Designing an antibody Fv against a PqqD family protein

The target is a PqqD family protein from [Ruminococcus] lactaris: MKIKEGYILDEIGDQKVAISLKCGENDFSEMIKLNEIGAFLWEKLSEDIEEEKLVEAVTEAYDIDSATARKDIRSFTETLEKNGILER

The starting Fv, numbered sequentially along each chain, is: VH: QVQLQQSGPRLVRPSQTLSLTCAISGDSIENSDHSWSWIRQSPSRGLEWLGRTEVYLLQINKYAVSVESRITVNPDTSRNQFTLQLNSVTPEDTALYYCARRVELLPHEEPQEYWGQGTLVTVSS VL: QSALTQPASVSGSPGQSITISCTGTSSDGGRLDKVHWYQQHPDKAPKVLLYEVSKRPSGVSSRFSGSKSGNTASLTISGLQAEDQADYHCQSYGRNGIEVFGGGTKLTVL

Predicted structure:
Amino acid sequence: MKIKEGYILDEIGDQKVAISLKCGENDFSEMIKLNEIGAFLWEKLSEDIEEEKLVEAVTEAYDIDSATARKDIRSFTETLEKNGILER
Amino acid sequence: QVQLQQSGPRLVRPSQTLSLTCAISGDSIENSDHSWSWIRQSPSRGLEWLGRTEVYLLQINKYAVSVESRITVNPDTSRNQFTLQLNSVTPEDTALYYCARRVELLPHEEPQEYWGQGTLVTVSS
Amino acid sequence: QSALTQPASVSGSPGQSITISCTGTSSDGGRLDKVHWYQQHPDKAPKVLLYEVSKRPSGVSSRFSGSKSGNTASLTISGLQAEDQADYHCQSYGRNGIEVFGGGTKLTVL
Repeated sequence: MKIKEGYILDEIGDQKVAISLKCGENDFSEMIKLNEIGAFLWEKLSEDIEEEKLVEAVTEAYDIDSATARKDIRSFTETLEKNGILER
Repeated sequence: QVQLQQSGPRLVRPSQTLSLTCAISGDSIENSDHSWSWIRQSPSRGLEWLGRTEVYLLQINKYAVSVESRITVNPDTSRNQFTLQLNSVTPEDTALYYCARRVELLPHEEPQEYWGQGTLVTVSS
Repeated sequence: QSALTQPASVSGSPGQSITISCTGTSSDGGRLDKVHWYQQHPDKAPKVLLYEVSKRPSGVSSRFSGSKSGNTASLTISGLQAEDQADYHCQSYGRNGIEVFGGGTKLTVL
């Protein structure tokens, strides 16, 4: 699974954001604010990655258990899929 | 127990802005992986989804095409609430407005939806 | 027009079974694996009846069941009771995450 083409990860002030690059659309509301974990997940999902590898990456980078990491990853990826941002 | 409490005016003049607030108790908009929606209902149109905000890990707002030029849904994490602003209202915007925490498609969790009490908003001179 | 089409009304007698359809349009019709069903009694907010086509929350009678075939999701109510008289709404998602409700179906128990 990975994030579809057309987004860049950036930072405005201290705020991590994902910005849509879709030309020819009126996408001024396509700035997605990300918290620290959200930005980490976004960056890992810029390349095709399996859920289990993503869980491993989170548990290695943060002091949280696999069950909590998996819940957050599933919430994040379901939100991306619901909003048409994620490729399975 | 999660409760959604609505507030705002019940009469709005044409061309003005309709503003409603949904206060959340028993849950946290900032730290909850749920989506927070505004839905309205009228006899002629039935249920009509207006928009939602999602704020956990990432913030995404989505709006119905029919109102996207006039609507804003804002989370207010400091007050644990979210708002609806609908600009340039007409009598066609007369409806019963609901806020809701909607069902999520997460595994291993039974969905729990919570709806506010509803606010009947009349748009009239 | 809603991208989800429901019959405006259905009726049945106590003890019978009825089915309410929810049909998507050809372009997308919403995500049929994500169809939710709501029951709404007069002067009350809608309540989740079924989610993800056929899943039933705790406290919802097994008389309510859901299915899908092709571009149509169906809600079946078996053993009709007077309290089942209500409005029923289907809801799903478009490709871009826009939510769509069906037009609603008024169920009359005769």

All structures and binding effects here are model predictions, not experimental findings.

Trial 1 makes VH L57D/Q59S in CDR-H2. Leu57 lies against target Ile37, Asp72 and Phe76, and the backbones of Leu57 and Gln59 hydrogen-bond to those of target Asn35 and Lys33, respectively. The variant scores below the starting design, our initial reference. Both backbone bonds survive and Asp57 adds a bond to Asn35, so the likely cost is a carboxylate pressed against hydrophobic Ile37 and Phe76, though Ser59 may contribute.

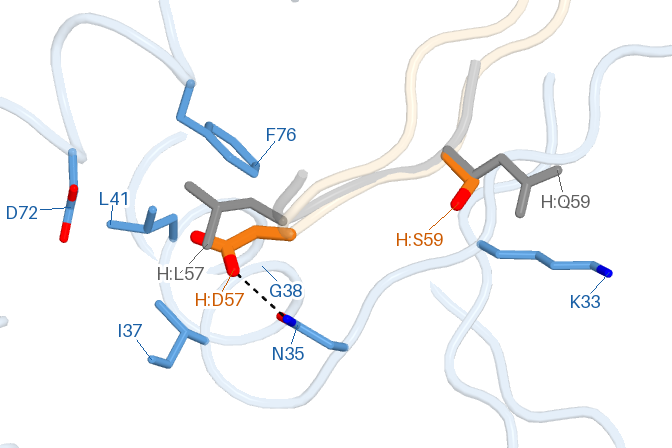
VH L57D/Q59S near target Lys33, Asn35, Ile37 and Phe76, with old side chains gray, new ones orange and target residues blue. The close-ups each come from a single predicted structure, whose polar contacts are dashed; the description keeps to bonds found in a majority of the models.

Trial 2 combines VH D33W/S35Y/L57P with VL Y93T. Besides Leu57, this replaces Asp33, which rests on target Ser75, and Ser35 and Tyr93, which respectively graze and lean on target Lys82. It scores below the reference. The Fv shifts: Trp33 meets Lys82, Thr93 loses it, and Pro57 moves to target Ser75 and Thr79. Proline lacks an amide hydrogen, which may explain the lost backbone bond to target Asn35.

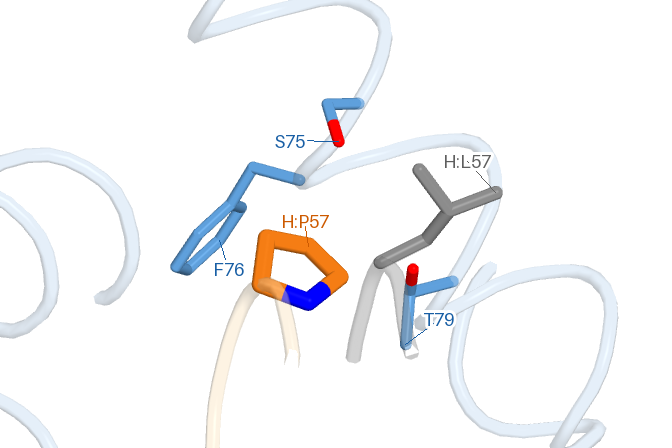
VH L57P near target Ser75, Phe76 and Thr79, with the old binder superposed on the new pose.

In trial 3 the changes are VH L58G/Q59E. Leu58 nestles among target Ile32, Leu34, Phe76 and Thr79, while Gln59 pairs with the target's Lys33 backbone. The result scores far below the reference. Glu59 gains a salt bridge to Lys33, but Gly58 only brushes the strand. Emptying the hydrophobic space between the target's strand and helix probably outweighs the new charge pair.

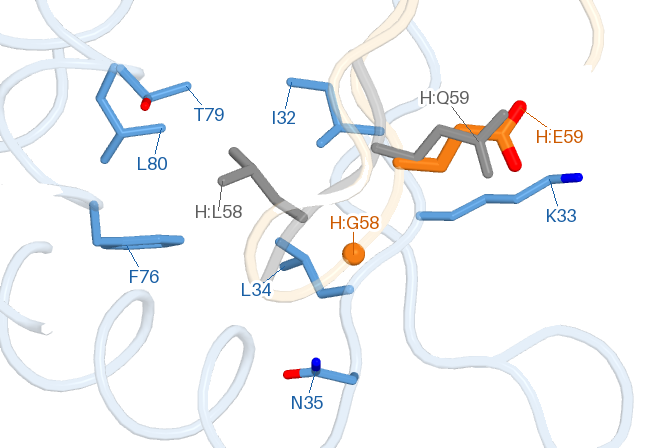
VH L58G/Q59E beside target Ile32, Lys33, Leu34, Phe76 and Thr79.

Trial 4 tries VH S35D/L58E/Q59W/E109W, altering the same CDR-H2 pair along with peripheral Ser35 and Glu109, which has no stable contact. This scores far below the reference. The Fv cannot be placed reliably, so there are no new contacts to read; a charge in Leu58's hydrophobic seat is one plausible cause.

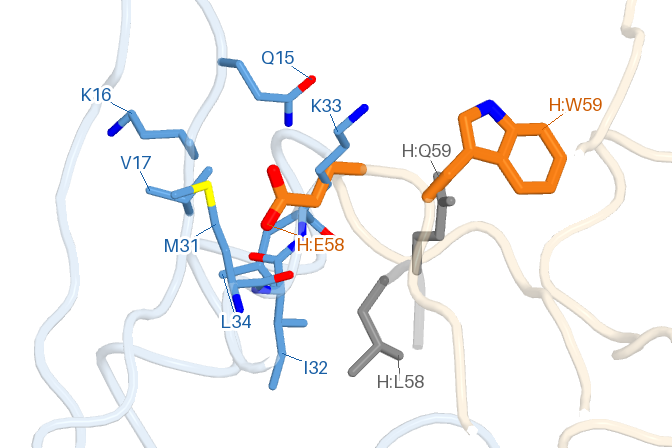
VH L58E/Q59W overlaid on the earlier pose, near target Ile32, Lys33 and Leu34.

Trial 5 joins VH E54H/L57S/I60L to VL Y93Q. Glu54 forms a salt bridge with target Lys82 and a hydrogen bond with target Asn83. Ile60 touches target Ile32 and Asn83, Leu57 covers its hydrophobic patch, and Tyr93 flanks Lys82. The design scores far below the reference. Its placement is uncertain, perhaps because polar and hydrophobic anchors are disturbed together.

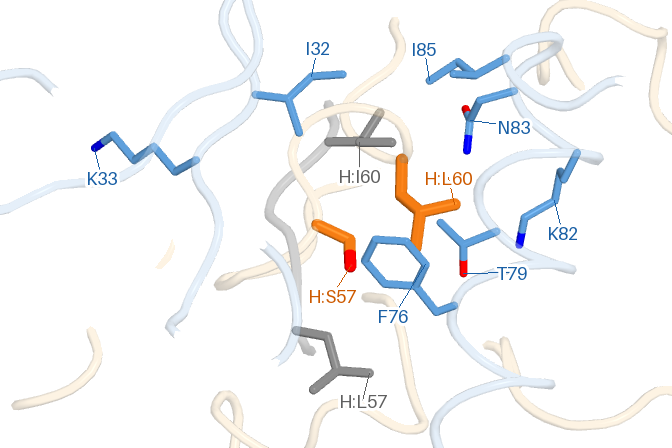
VH L57S/I60L overlaid on the earlier pose, near target Ile32, Phe76 and Asn83.

Trial 6 makes VH S35A/I60V/P107V and VL R95Y. Only Ile60 has substantial contacts, with target Ile32 and Asn83; Arg95 just reaches target Gly84. The combination scores below the reference. Val60 keeps Asn83 but loses Ile32, suggesting that valine is too short, although VH Leu106 also slips off target Ser75.

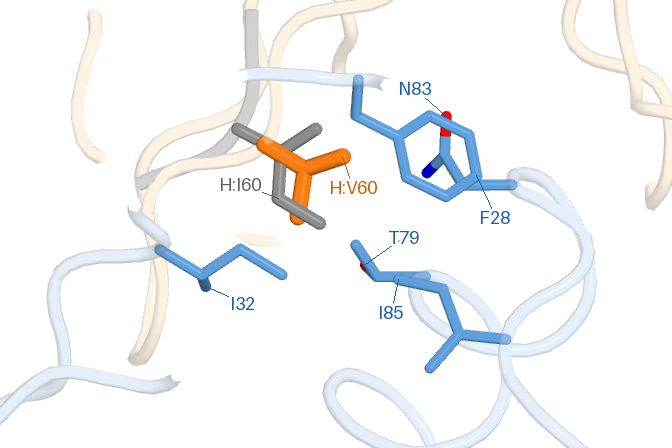
VH I60V with target Ile32, Asn83 and Ile85.

Trial 7 introduces VH N31S/D33N/E54Q/L58G. Asn31 has no lasting contact, Asp33 meets target Ser75, Glu54 pairs with target Lys82, and Leu58 sits between strand and helix. Together the changes score far below the reference. Asn33 gains hydrogen bonds to target Ser75 and Thr79, and Gln54 still bonds to target Asn83. Apparently these cannot make up for the missing salt bridge and leucine side chain.

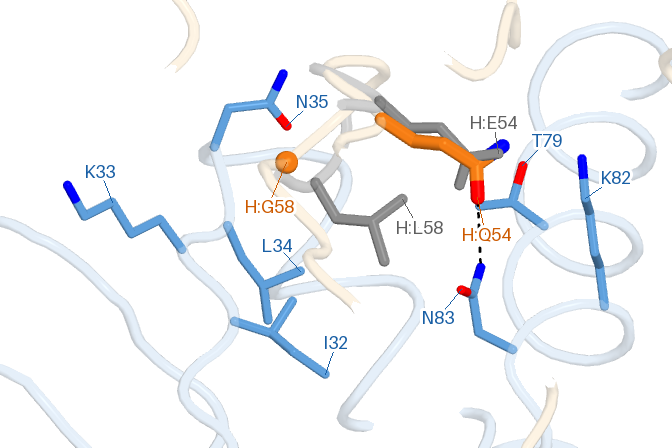
VH E54Q/L58G near target Leu34, Thr79, Lys82 and Asn83.

Trial 8, VH D33S/L57P, revisits the residues lying on target Ser75 and on the target's Ile37 and Phe76 patch. It scores far below the reference. Ser33 makes no stable contact, and Pro57 retains only Phe76, without the backbone bond to target Asn35. VH Tyr56 also lets go of target Asp72, and VH Leu58 of target Thr79, so proline may distort the whole loop tip.

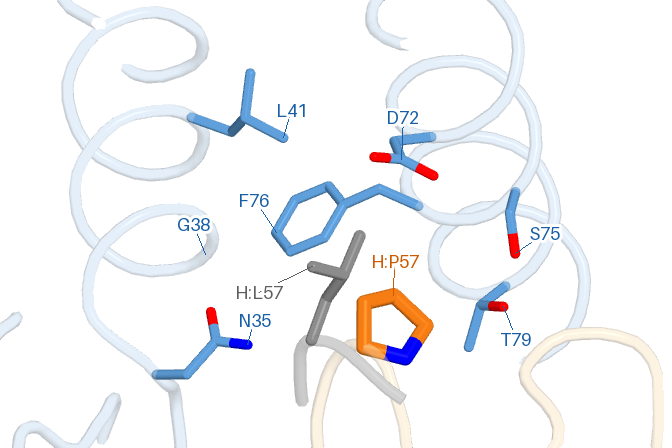
VH L57P among target Asn35, Asp72, Phe76 and Thr79.

Trial 9 makes VH D33R/Y56F and VL R95S. Asp33 touches target Ser75, Tyr56 hydrogen-bonds to target Asp72, and Arg95 skims target Gly84. This variant scores above the reference and replaces it. Arg33 stretches along target Lys71 and Ser75 and forms a salt bridge with Asp72, while Phe56 lies against Asp72 and Ser75. Ser95 stays marginal. The new charge pair and packing plausibly outweigh repulsion from Lys71, but no single change is isolated.

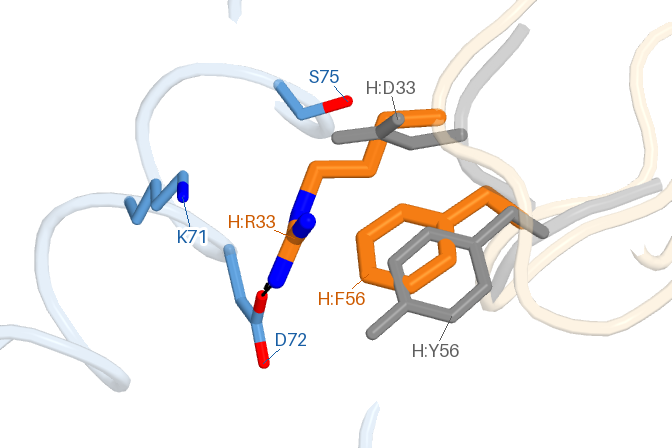
VH D33R/Y56F with target Lys71, Asp72 and Ser75.

Trial 10 tests VH R52N/L106F. Arg52 hydrogen-bonds to target Asn83 and lies against target Lys82 despite their like charges; Leu106 touches target Ser75. The pair scores far below the new reference. Neither replacement holds a contact, VH Glu54 loses its bond to Asn83, and VH Arg33 loses its salt bridge. Arg52 may therefore organize a polar network worth more than the repulsion it brings.

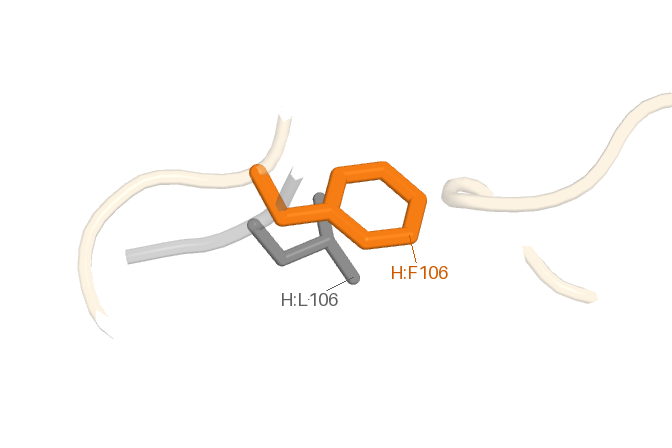
VH L106F, with the old binder superposed on the new pose and no target residue near enough to draw.

Trial 11 brings in VH S32G/L58Y. Ser32 has no regular partner, and Leu58 now contacts target Ile32, Leu34 and Phe76. Scoring above the reference, this design is carried forward. Tyr58 sits against target Phe76 and Thr79 and hydrogen-bonds to the threonine, while Gly32 only grazes target Ser75. Tyrosine probably suits the site because it keeps hydrophobic bulk and adds a polar bond, though glycine could also help by relaxing CDR-H1.

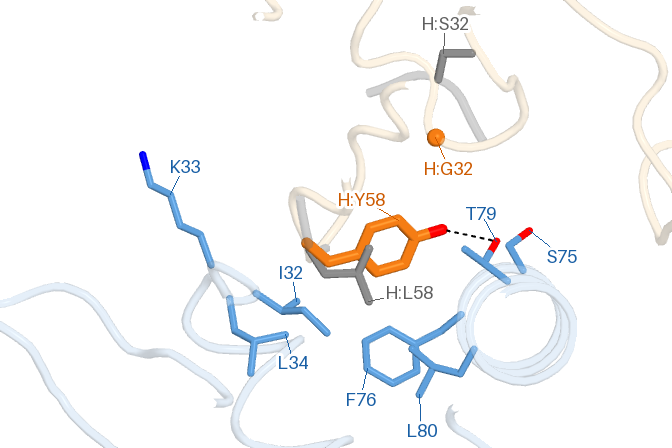
VH S32G/L58Y near target Leu34, Ser75, Phe76 and Thr79.

Trial 12 makes VH Q59E/L105G/L106S/H108G. Gln59 lies along target Lys33, backbone bonded to backbone. In CDR-H3, the two leucines brush target Glu78 and His108 has no stable partner. The variant scores above the reference and takes its place. Glu59 keeps the same contacts, the three smaller residues make none that persist, and VH Glu104 now meets target Lys82. Trimming the loop may let Glu104 settle there, and a negative charge near Lys33 may also help.

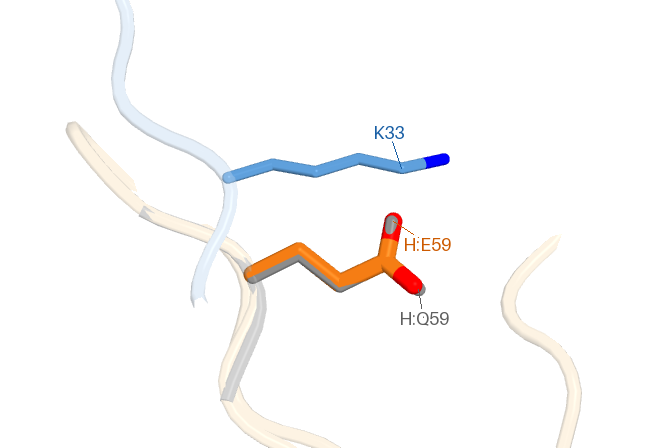
VH Q59E beside target Lys33.

Trial 13 applies VH R33Q/I60H/G105R. At this point Arg33 rests on target Lys71, Ile60 rests on target Ile32, and Gly105 is free. The set scores far below the reference. Gln33 keeps Lys71, His60 touches target Ile32 and Asn83, and Arg105 grazes target Glu78, while VH Leu57 loses some contact with target Asn35. These modest differences do not explain so large a drop.

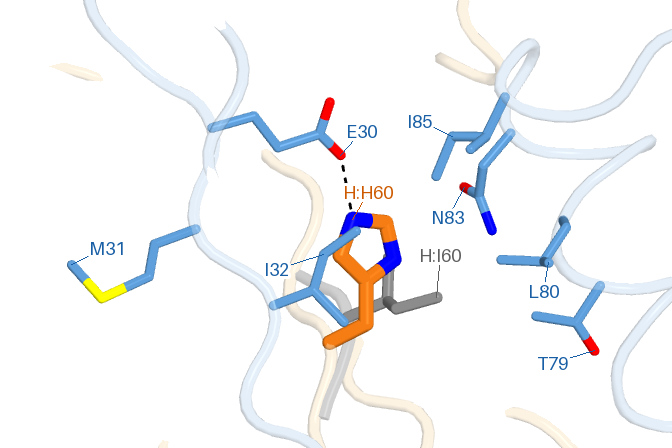
VH I60H with target Ile32, Asn83 and Ile85.

Trial 14 combines VH Q112S with VL K34D/G94L, at positions without persistent target contacts. It scores about level with the reference, which is retained. The new side chains also stay clear of the target. VL Arg31 gains bonds to the backbone of target Glu81 and Lys82, while VH Glu104 and VL Gly97 lose contacts with Lys82, possibly an even exchange.

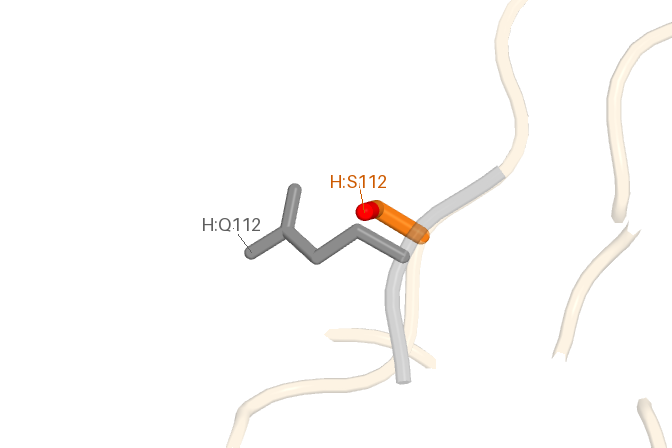
VH Q112S, with no target residue near enough to draw.

Trial 15 pairs VH Q112S with VL Y93D/G94L. Of the three, only Tyr93 touches the target, at Lys82. The design scores about the same as the reference and is not adopted. Asp93 scarcely reaches the lysine, which suggests that the aromatic contact is dispensable in this setting.

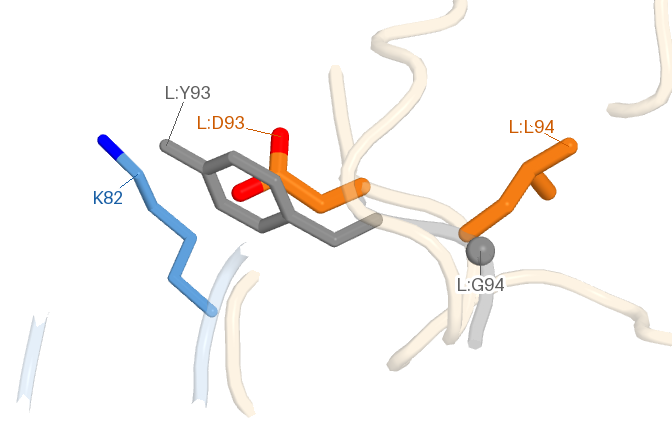
VL Y93D/G94L near target Lys82.

The best design overall is that of trial 12: VH: QVQLQQSGPRLVRPSQTLSLTCAISGDSIENGRHSWSWIRQSPSRGLEWLGRTEVFLYEINKYAVSVESRITVNPDTSRNQFTLQLNSVTPEDTALYYCARRVEGSPGEEPQEYWGQGTLVTVSS VL: QSALTQPASVSGSPGQSITISCTGTSSDGGRLDKVHWYQQHPDKAPKVLLYEVSKRPSGVSSRFSGSKSGNTASLTISGLQAEDQADYHCQSYGSNGIEVFGGGTKLTVL

It carries VH S32G/D33R/Y56F/L58Y/Q59E/L105G/L106S/H108G and VL R95S, scores far above the start, and has a confidently predicted interface.

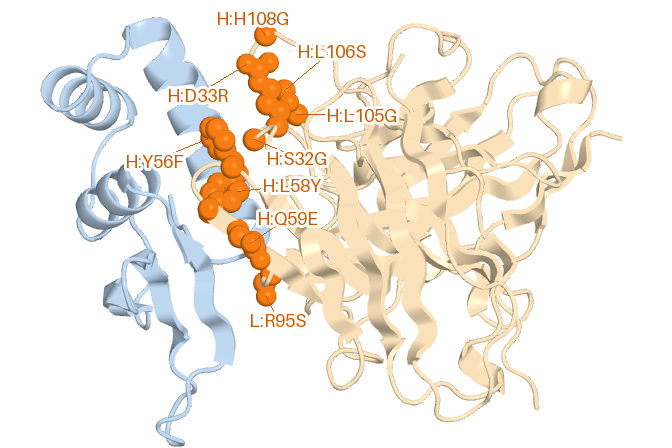
The final complex, with the target pale blue, the binder pale orange and side chains that differ from the start as orange spheres.

The predictions favor a binder built around CDR-H2, with the backbones of VH 57 and 59 bonded to target Asn35 and Lys33. They prefer leucine at VH 57 over target Ile37 and Phe76, a bulky uncharged residue at VH 58, with tyrosine bonding to target Thr79, and isoleucine at VH 60 against target Ile32. VH Arg33 and Phe56 cover the target helix from Lys71 to Ser75, although the arginine's salt bridge is absent from the final model.

Around target Lys82 and Asn83, the favored partners are polar: VH Glu54 and Glu104 pair with the lysine, VL Gly97 bonds to its backbone, and VH Arg52 and Glu54 hydrogen-bond to the asparagine. Small residues appear to suit VH 105, 106 and 108. Since every change came in a group, individual assignments remain inferences, but the predictions argue against proline or small polar residues at VH 57, glycine or glutamate at VH 58, and giving up VH Arg52, Glu54 or Ile60.